# Mutating a minibinder against a DUF4180 domain-containing protein

Target, a DUF4180 domain-containing protein: MVMLAGLQVHVSESPLHDESEVVQAIVDAYYGHQAEWIAFTPEQLGDEFFELRTGRAGAITQKFVNYKMGLAVVGDIAERVARSTPLADWVRESNRGHNLLFAADLDQLAELLQHRQ

Starting minibinder: SPARFFRFPSEEARERAEASFQERLQGYRQKAEEIKAGGNITDEDEDLFQLYSILANLYAAIFENQ

Co-folded model of the target and the binder:
Amino acid sequence: MVMLAGLQVHVSESPLHDESEVVQAIVDAYYGHQAEWIAFTPEQLGDEFFELRTGRAGAITQKFVNYKMGLAVVGDIAERVARSTPLADWVRESNRGHNLLFAADLDQLAELLQHRQ
Amino acid sequence: SPARFFRFPSEEARERAEASFQERLQGYRQKAEEIKAGGNITDEDEDLFQLYSILANLYAAIFENQ
């Protein structure tokens, strides 16, 4: 758990193994850590999250939206973005200040969260 | 709560932002519909469909919990 820009951010220590675990992860972060945001690395989310046609990103992000939990992807995704225009567009649009943020590291995440306030 | 996603300095600012978000929502919904209506769905078309569907859902959820 870290405080970034006055918000409680739970930095996940575990991968999301499948979509059925997403709601439990959100509930555990909210009640166990008073989290307003959960941060995952690209490795914790897995390759299918970044392959839009799999539907994995859609399923996961919908749960975060439904439960009003912020989702942050924290880590280097530059090669993935360079190889997929739809992914690049998704990252750019999400970072316009919505409830889903992509950042290279926690310092950048803090800057994004500050600029939304 | 909805406030966790956005904070607005006034009701007028909130109303302007909501109008802008509604326009983006309708635009992304239209783009997703156009892909499914076009036939010949490629792998890239499926990527774009998922993109526009995710963005539409994110914008729609901003208003459903207010």

All structures and outcomes here are computed, not measured by experiment.

## 1. Candidate S53L + I62L

Problem: What's the likely effect of S53L and I62L, both in the binder's second helix?

Solution: A predicted gain in binding over the start, so this becomes the working design. Binder position 53 has no lasting target contact as serine or leucine, and I62L gives up a faint touch on target H98. The contacts don't explain the gain, though leucine's preference for helices may contribute.

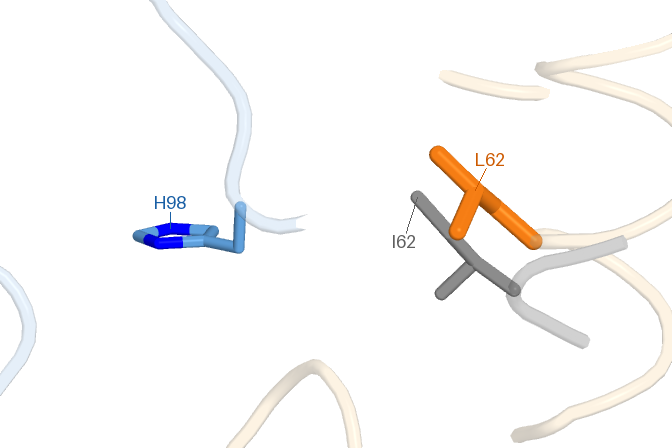
I62L near target H98, with the old side chain gray, the new one orange and the target blue. Throughout, dashed lines are the polar contacts of just the one model drawn; the text goes by what most predictions agree on, which may be fewer bonds.

## 2. Candidate D47Q + L48Q

Problem: How's binding affected by D47Q and L48Q in the second helix?

Solution: Very negatively, the prediction says, and neither is kept. Binder D47 forms a salt bridge with target R53 and hydrogen-bonds to its backbone, while binder L48 rests against target P86. The variant cannot be placed reliably on the target. Losing the negative charge is a plausible cause, but a polar residue at 48 could also matter.

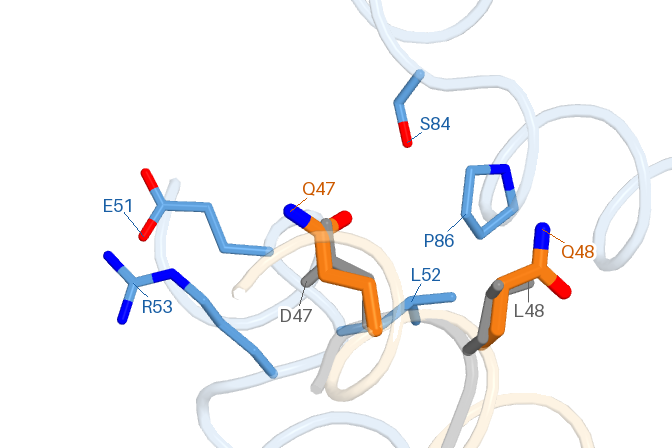
D47Q and L48Q with target E51, L52, R53, S84 and P86.

## 3. Candidate E18R

Problem: Would the E18R variant outcompete the working design for the target?

Solution: Yes, it is predicted to, and E18R is carried forward. This first-helix position makes no stable contact with either charge. Elsewhere, binder N57 gains a hydrogen bond to target Q62, so any benefit appears indirect.

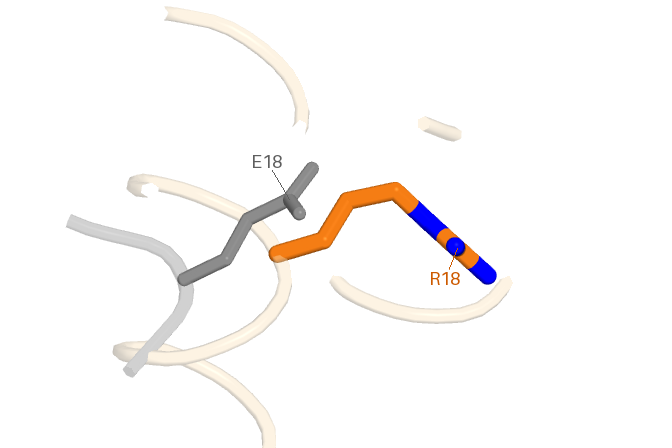
E18R, with no target residue close enough to draw.

## 4. Candidate R4P

Problem: At a best estimate, does R4P strengthen, weaken or preserve binding?

Solution: Preserves it, by this estimate, and the working design keeps R4. This arginine in the binder's opening loop only grazes target K68, and proline has no regular partner. At this stage there seems little contact to lose.

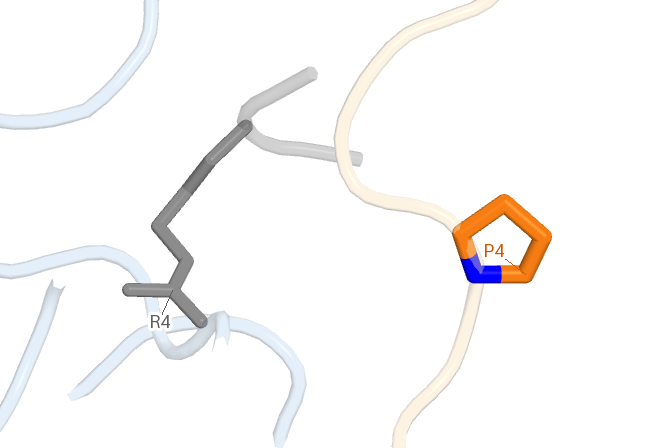
R4P, with the old binder laid onto the new pose and no target residue near enough to draw.

## 5. Candidate F6A + I54W

Problem: What's the likely effect of F6A in the opening loop with I54W in the second helix?

Solution: A large predicted loss, so both are dropped. Binder F6 lies against target H98, and binder I54 fits against target A57, G58 and W90. No dependable bound arrangement emerges for the variant. Tryptophan may be too bulky so near the target helix, and alanine removes an aromatic ring, but their effects cannot be separated.

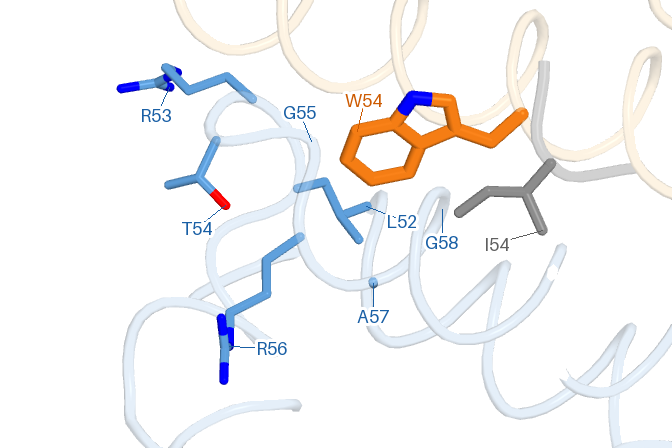
I54W beside the target stretch from L52 to G58.

## 6. Candidate D43E + I54V

Problem: How's binding affected by the second-helix mutations D43E and I54V?

Solution: Negatively, as modelled, and the working design stands. Binder E43 only brushes target R53, where aspartate made fuller contact. The smaller V54 keeps target A57 and W90 but loses G58. Binder D47 also loses target L52 and P86, and binder F5 loses target K68, despite new contacts from binder Q50, L51 and N57. Valine may underfill its site, though it isn't tested alone.

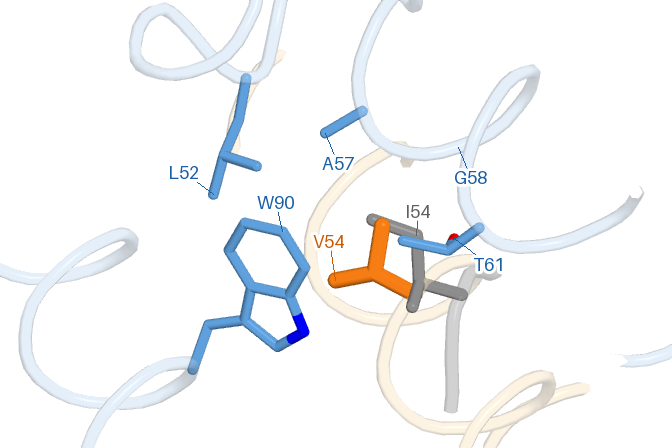
I54V among target L52, A57, G58, T61 and W90.

## 7. Candidate D47Y + Q50S

Problem: Would a variant with D47Y and Q50S outcompete the working design?

Solution: No, it is predicted to lose badly and is set aside. Binder D47 and Q50, a helical turn apart, both meet target L52 and R53. With tyrosine and serine there, the binder's placement becomes uncertain. A large neutral ring cannot reproduce the salt bridge, and serine may be too short to replace glutamine.

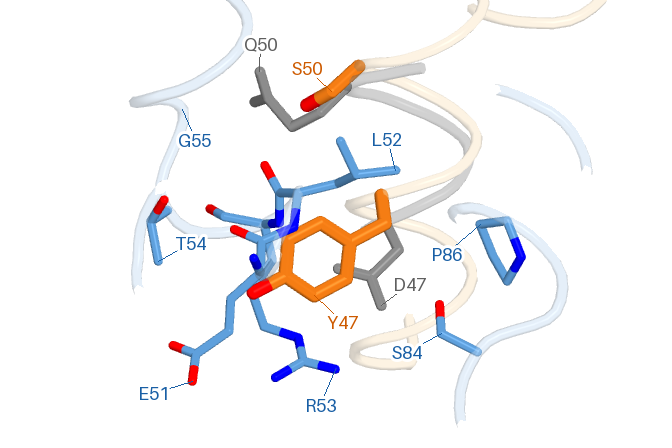
D47Y and Q50S laid onto the earlier design's pose, with target E51 to G55, S84 and P86.

## 8. Candidate S1N + D47V

Problem: Do S1N and D47V together strengthen, weaken or preserve binding?

Solution: They weaken it greatly, by this estimate, and are not kept. At the binder's tip, N1 adds just a glancing touch on target K68. Binder V47 still meets target L52 and R53 but lacks the salt bridge, backbone hydrogen bond and P86 contact. Binder D43 also loses target R53. Nonpolar contact alone seems a poor substitute for the carboxylate.

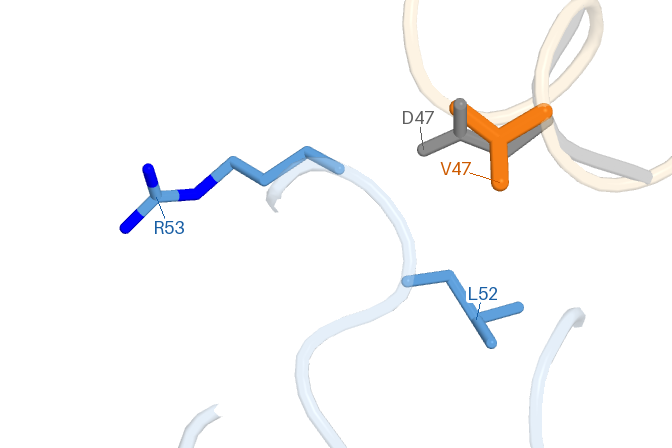
D47V with target L52 and R53, the old binder laid onto the new pose.

## 9. Candidate F5P + K31E

Problem: What's the likely effect of F5P in the opening loop with K31E in the first helix?

Solution: A large predicted gain, and both join the working design. Proline gives up binder F5's contact with target K68, and neither new residue steadily touches the target. The binder shifts, however: its R4 gains a salt bridge with target E36, and its R24 settles against target E93 and R96. Binder L48 eases off target P86, and binder N57 loses its hydrogen bond to target Q62. Proline may stiffen the loop and position R4, but the charge reversal at 31 could also contribute.

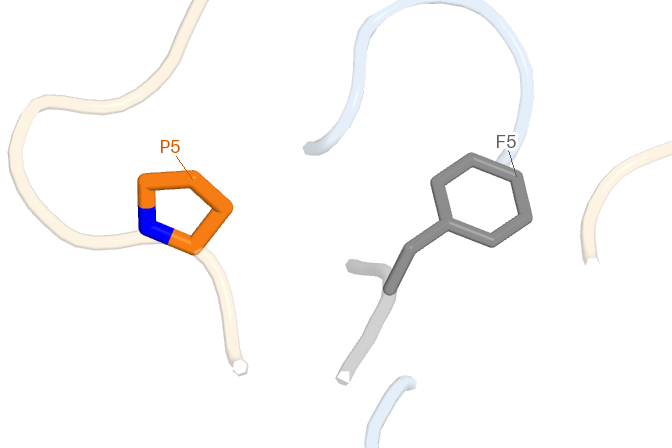
F5P, with the old binder laid onto the new pose and no target residue in drawing range.

## 10. Candidate D43E + E46D

Problem: How's binding affected by exchanging two second-helix acids, D43E and E46D?

Solution: It isn't, really, in the prediction, so neither is adopted. Binder E43 keeps the salt bridge with target R53, and position 46 only skims that arginine either way. Binder R4 adds a contact with target L7. With charge conserved, these positions appear tolerant of length.

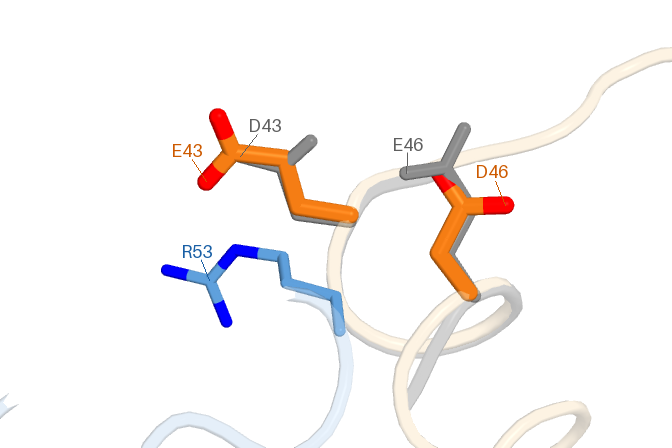
D43E and E46D beside target R53.

## 11. Candidate D47L + L58F

Problem: Would a variant with D47L and L58F outcompete the working design?

Solution: No, it is expected to fall far behind and is discarded. Binder D47 now hydrogen-bonds to the backbone of target L52 and R53, besides forming its salt bridge. Leucine is similar in shape but can do neither. Farther along the helix, binder L58 lightly touches target V65 and N99. The variant has no trustworthy modelled position, leaving phenylalanine's role unclear.

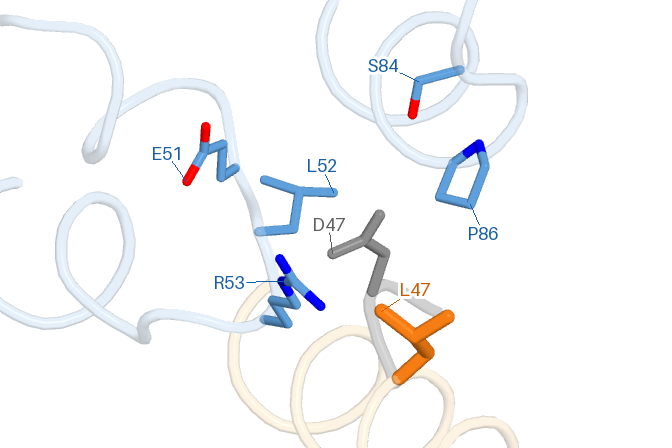
D47L with target E51, L52, R53, S84 and P86.

## 12. Candidate F6Q + L58P

Problem: What's the best estimate for F6Q with L58P: stronger, weaker or preserved binding?

Solution: Much weaker, as computed, so the working design stays. Binder Q6 loses the ring's contact with target H98, and the binder moves. Its P58 does meet target V65, and its E46 gains target R53. Proline lacks a backbone amide hydrogen and may distort the second helix, so either mutation could be responsible.

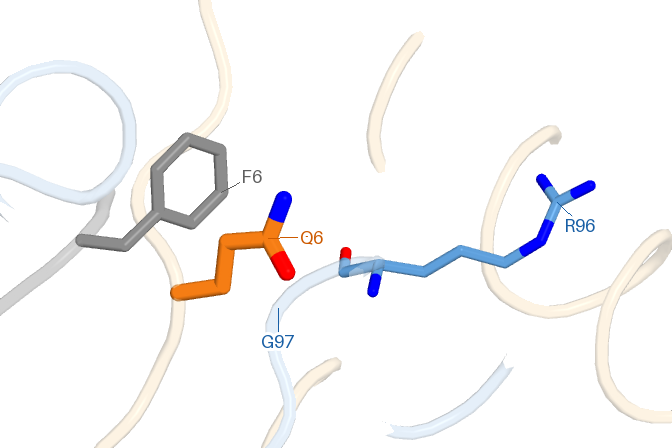
F6Q near target R96 and G97, the old binder laid onto the new pose.

## 13. Candidate D43Q + L48Y

Problem: What's the likely effect of D43Q and L48Y?

Solution: No real change in predicted binding, and neither is carried forward. Binder Q43 stays against target R53 without the salt bridge. Where L48 hardly reached target P86, tyrosine contacts target T85, P86 and D89 and hydrogen-bonds to D89. Binder Y28 meanwhile loses D89, so gains and losses may cancel.

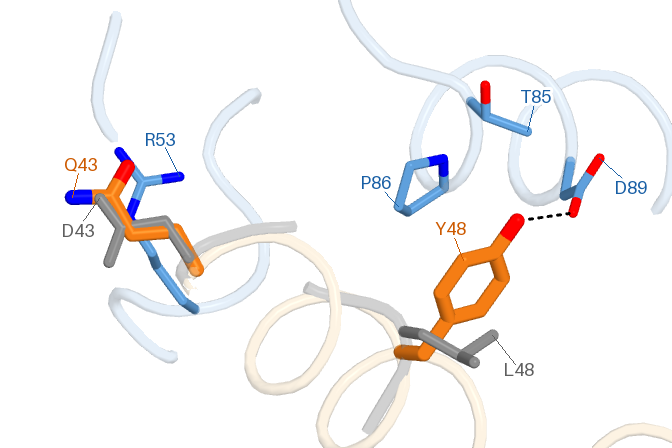
L48Y and D43Q with target R53, T85, P86 and D89.

## 14. Candidate D43E + Q50G

Problem: How's binding affected by D43E with Q50G?

Solution: Hardly at all, as modelled, and the working design is unchanged. Binder E43 retains the salt bridge with target R53. Glycine reduces Q50's contacts with target L52 and R53 to a slight touch on L52. Binder D47 stops resting against target L52, but binder L51 and E46 pick up target L52 and R53 respectively, perhaps compensating.

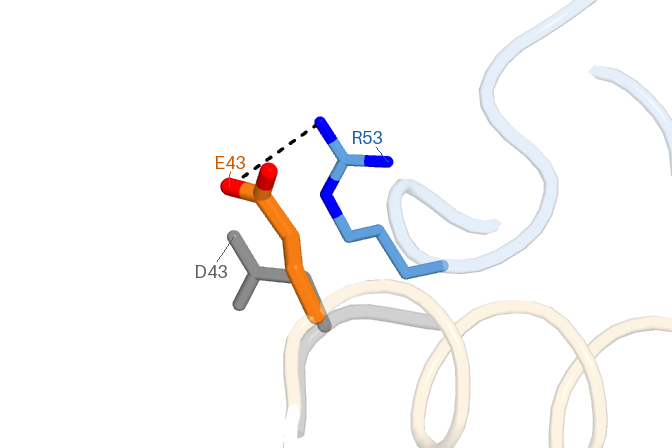
D43E beside target R53.

## 15. Candidate D47V + L48M

Problem: Would a variant with D47V and L48M outcompete the working design?

Solution: No, it is predicted to lose heavily and is not kept. No convincing bound structure is found. Binder L48 has only marginal contact with target P86, whereas valine removes D47's polar bonds to target L52 and R53. Given the earlier D47V candidate, position 47 is the likelier cause.

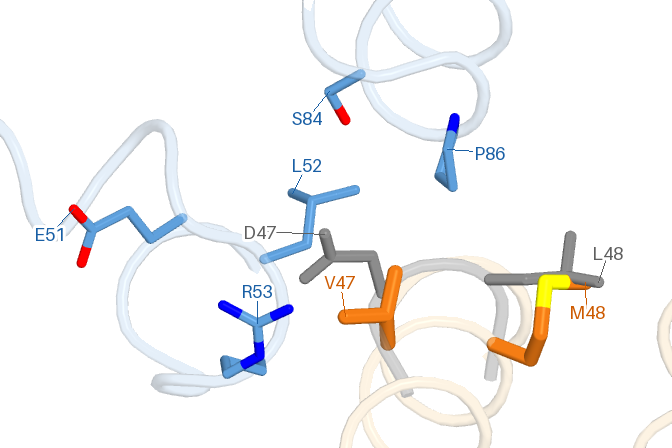
D47V and L48M with target E51, L52, R53, S84 and P86.

## 16. Candidate L51I

Problem: Does L51I, midway along the second helix, strengthen, weaken or preserve binding?

Solution: Weakens it, by this estimate, so leucine stays. Isoleucine keeps target P86 and W90 and adds target L52, while binder R4 gains target L7. In the first helix, however, binder R24 no longer rests on target E93, and binder Y28 loses its contact with target D89 and its hydrogen bond to E93. Branching nearer the backbone may disturb how the two helices sit on the target.

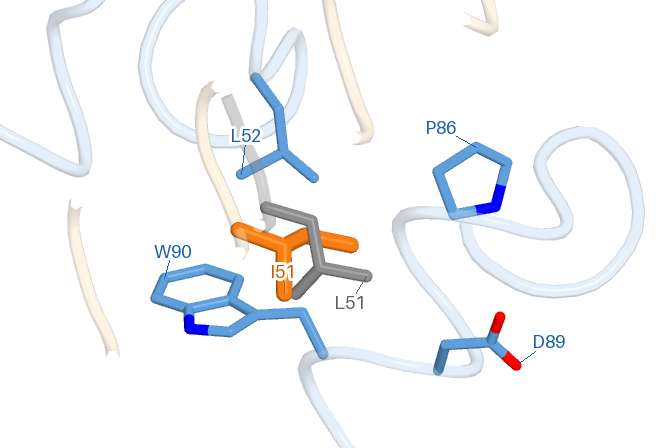
L51I among target L52, P86, D89 and W90.

## 17. Candidate A32M + Q50F

Problem: What's the likely effect of A32M in the first helix with Q50F in the second?

Solution: No real change is predicted, and neither is adopted. Binder position 32 has no consistent target contact before or after. F50 keeps target L52 and R53 and adds G55, while binder R4 and E46 gain target L7 and R53 respectively. The extra contact brings no evident advantage.

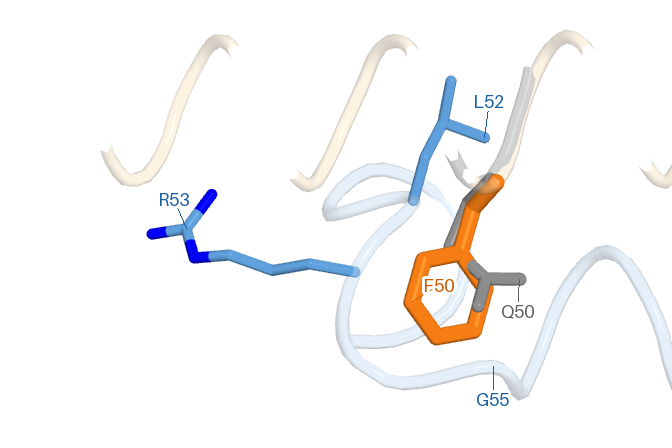
Q50F with target L52, R53 and G55.

## 18. Candidate E44Q

Problem: How's binding affected by E44Q, early in the second helix?

Solution: It isn't, really, as computed, so E44 remains. Glutamate and glutamine both lean on target P86, suggesting that this contact doesn't need the charge.

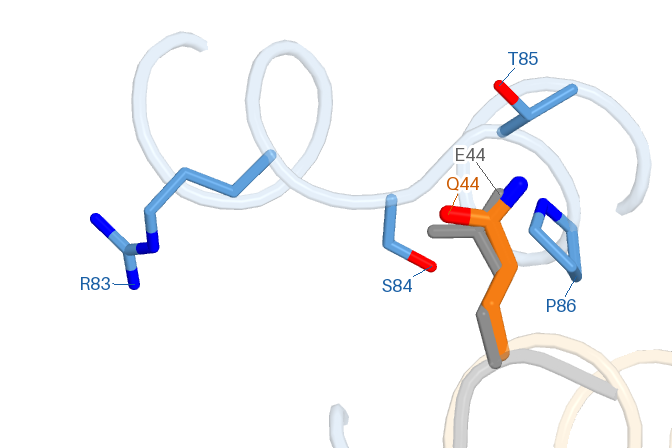
E44Q near target R83, S84, T85 and P86.

## What does this target want from a binder?

The best design overall carries F5P, E18R, K31E, S53L and I62L. It has a confidently modelled interface and is predicted to bind far better than the start.

Final minibinder: SPARPFRFPSEEARERARASFQERLQGYRQEAEEIKAGGNITDEDEDLFQLYLILANLYAALFENQ

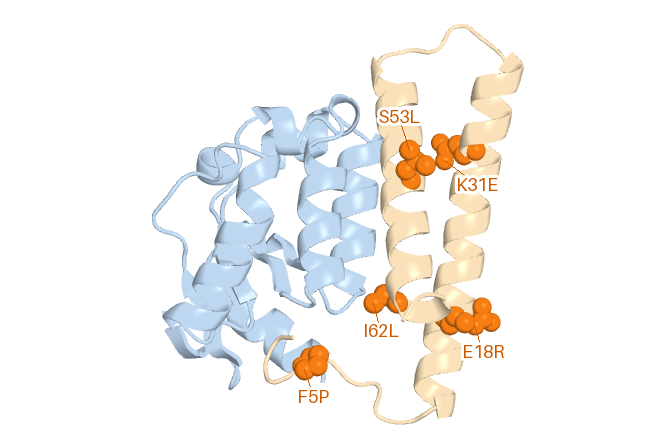
The final complex, with the target pale blue, the binder pale orange and side chains that differ from the start as orange spheres.

The predictions most consistently favor aspartate at binder position 47, pairing with target R53 and hydrogen-bonding to the backbone of target L52 and R53. Every candidate replacing it fares far worse, although each carries a second mutation.

They also favor well-fitted nonpolar side chains: binder L51 against target P86 and W90, and binder I54 against target A57, G58 and W90. Around these, binder R24, Y28 and L55 engage target E93, binder R4 pairs with target E36, and the aromatic binder F6 meets target H98. Binder positions 43, 44, 46, 48 and 50 tolerate some substitutions without predicted gain.

The predictions argue against isoleucine at binder position 51 and, less certainly because the mutations are paired, against resizing I54, removing F6's ring or putting proline in the second helix. None of the retained mutations makes steady target contact when introduced, so the predictions favor preserving the central contacts while varying the loop and helix positions around them.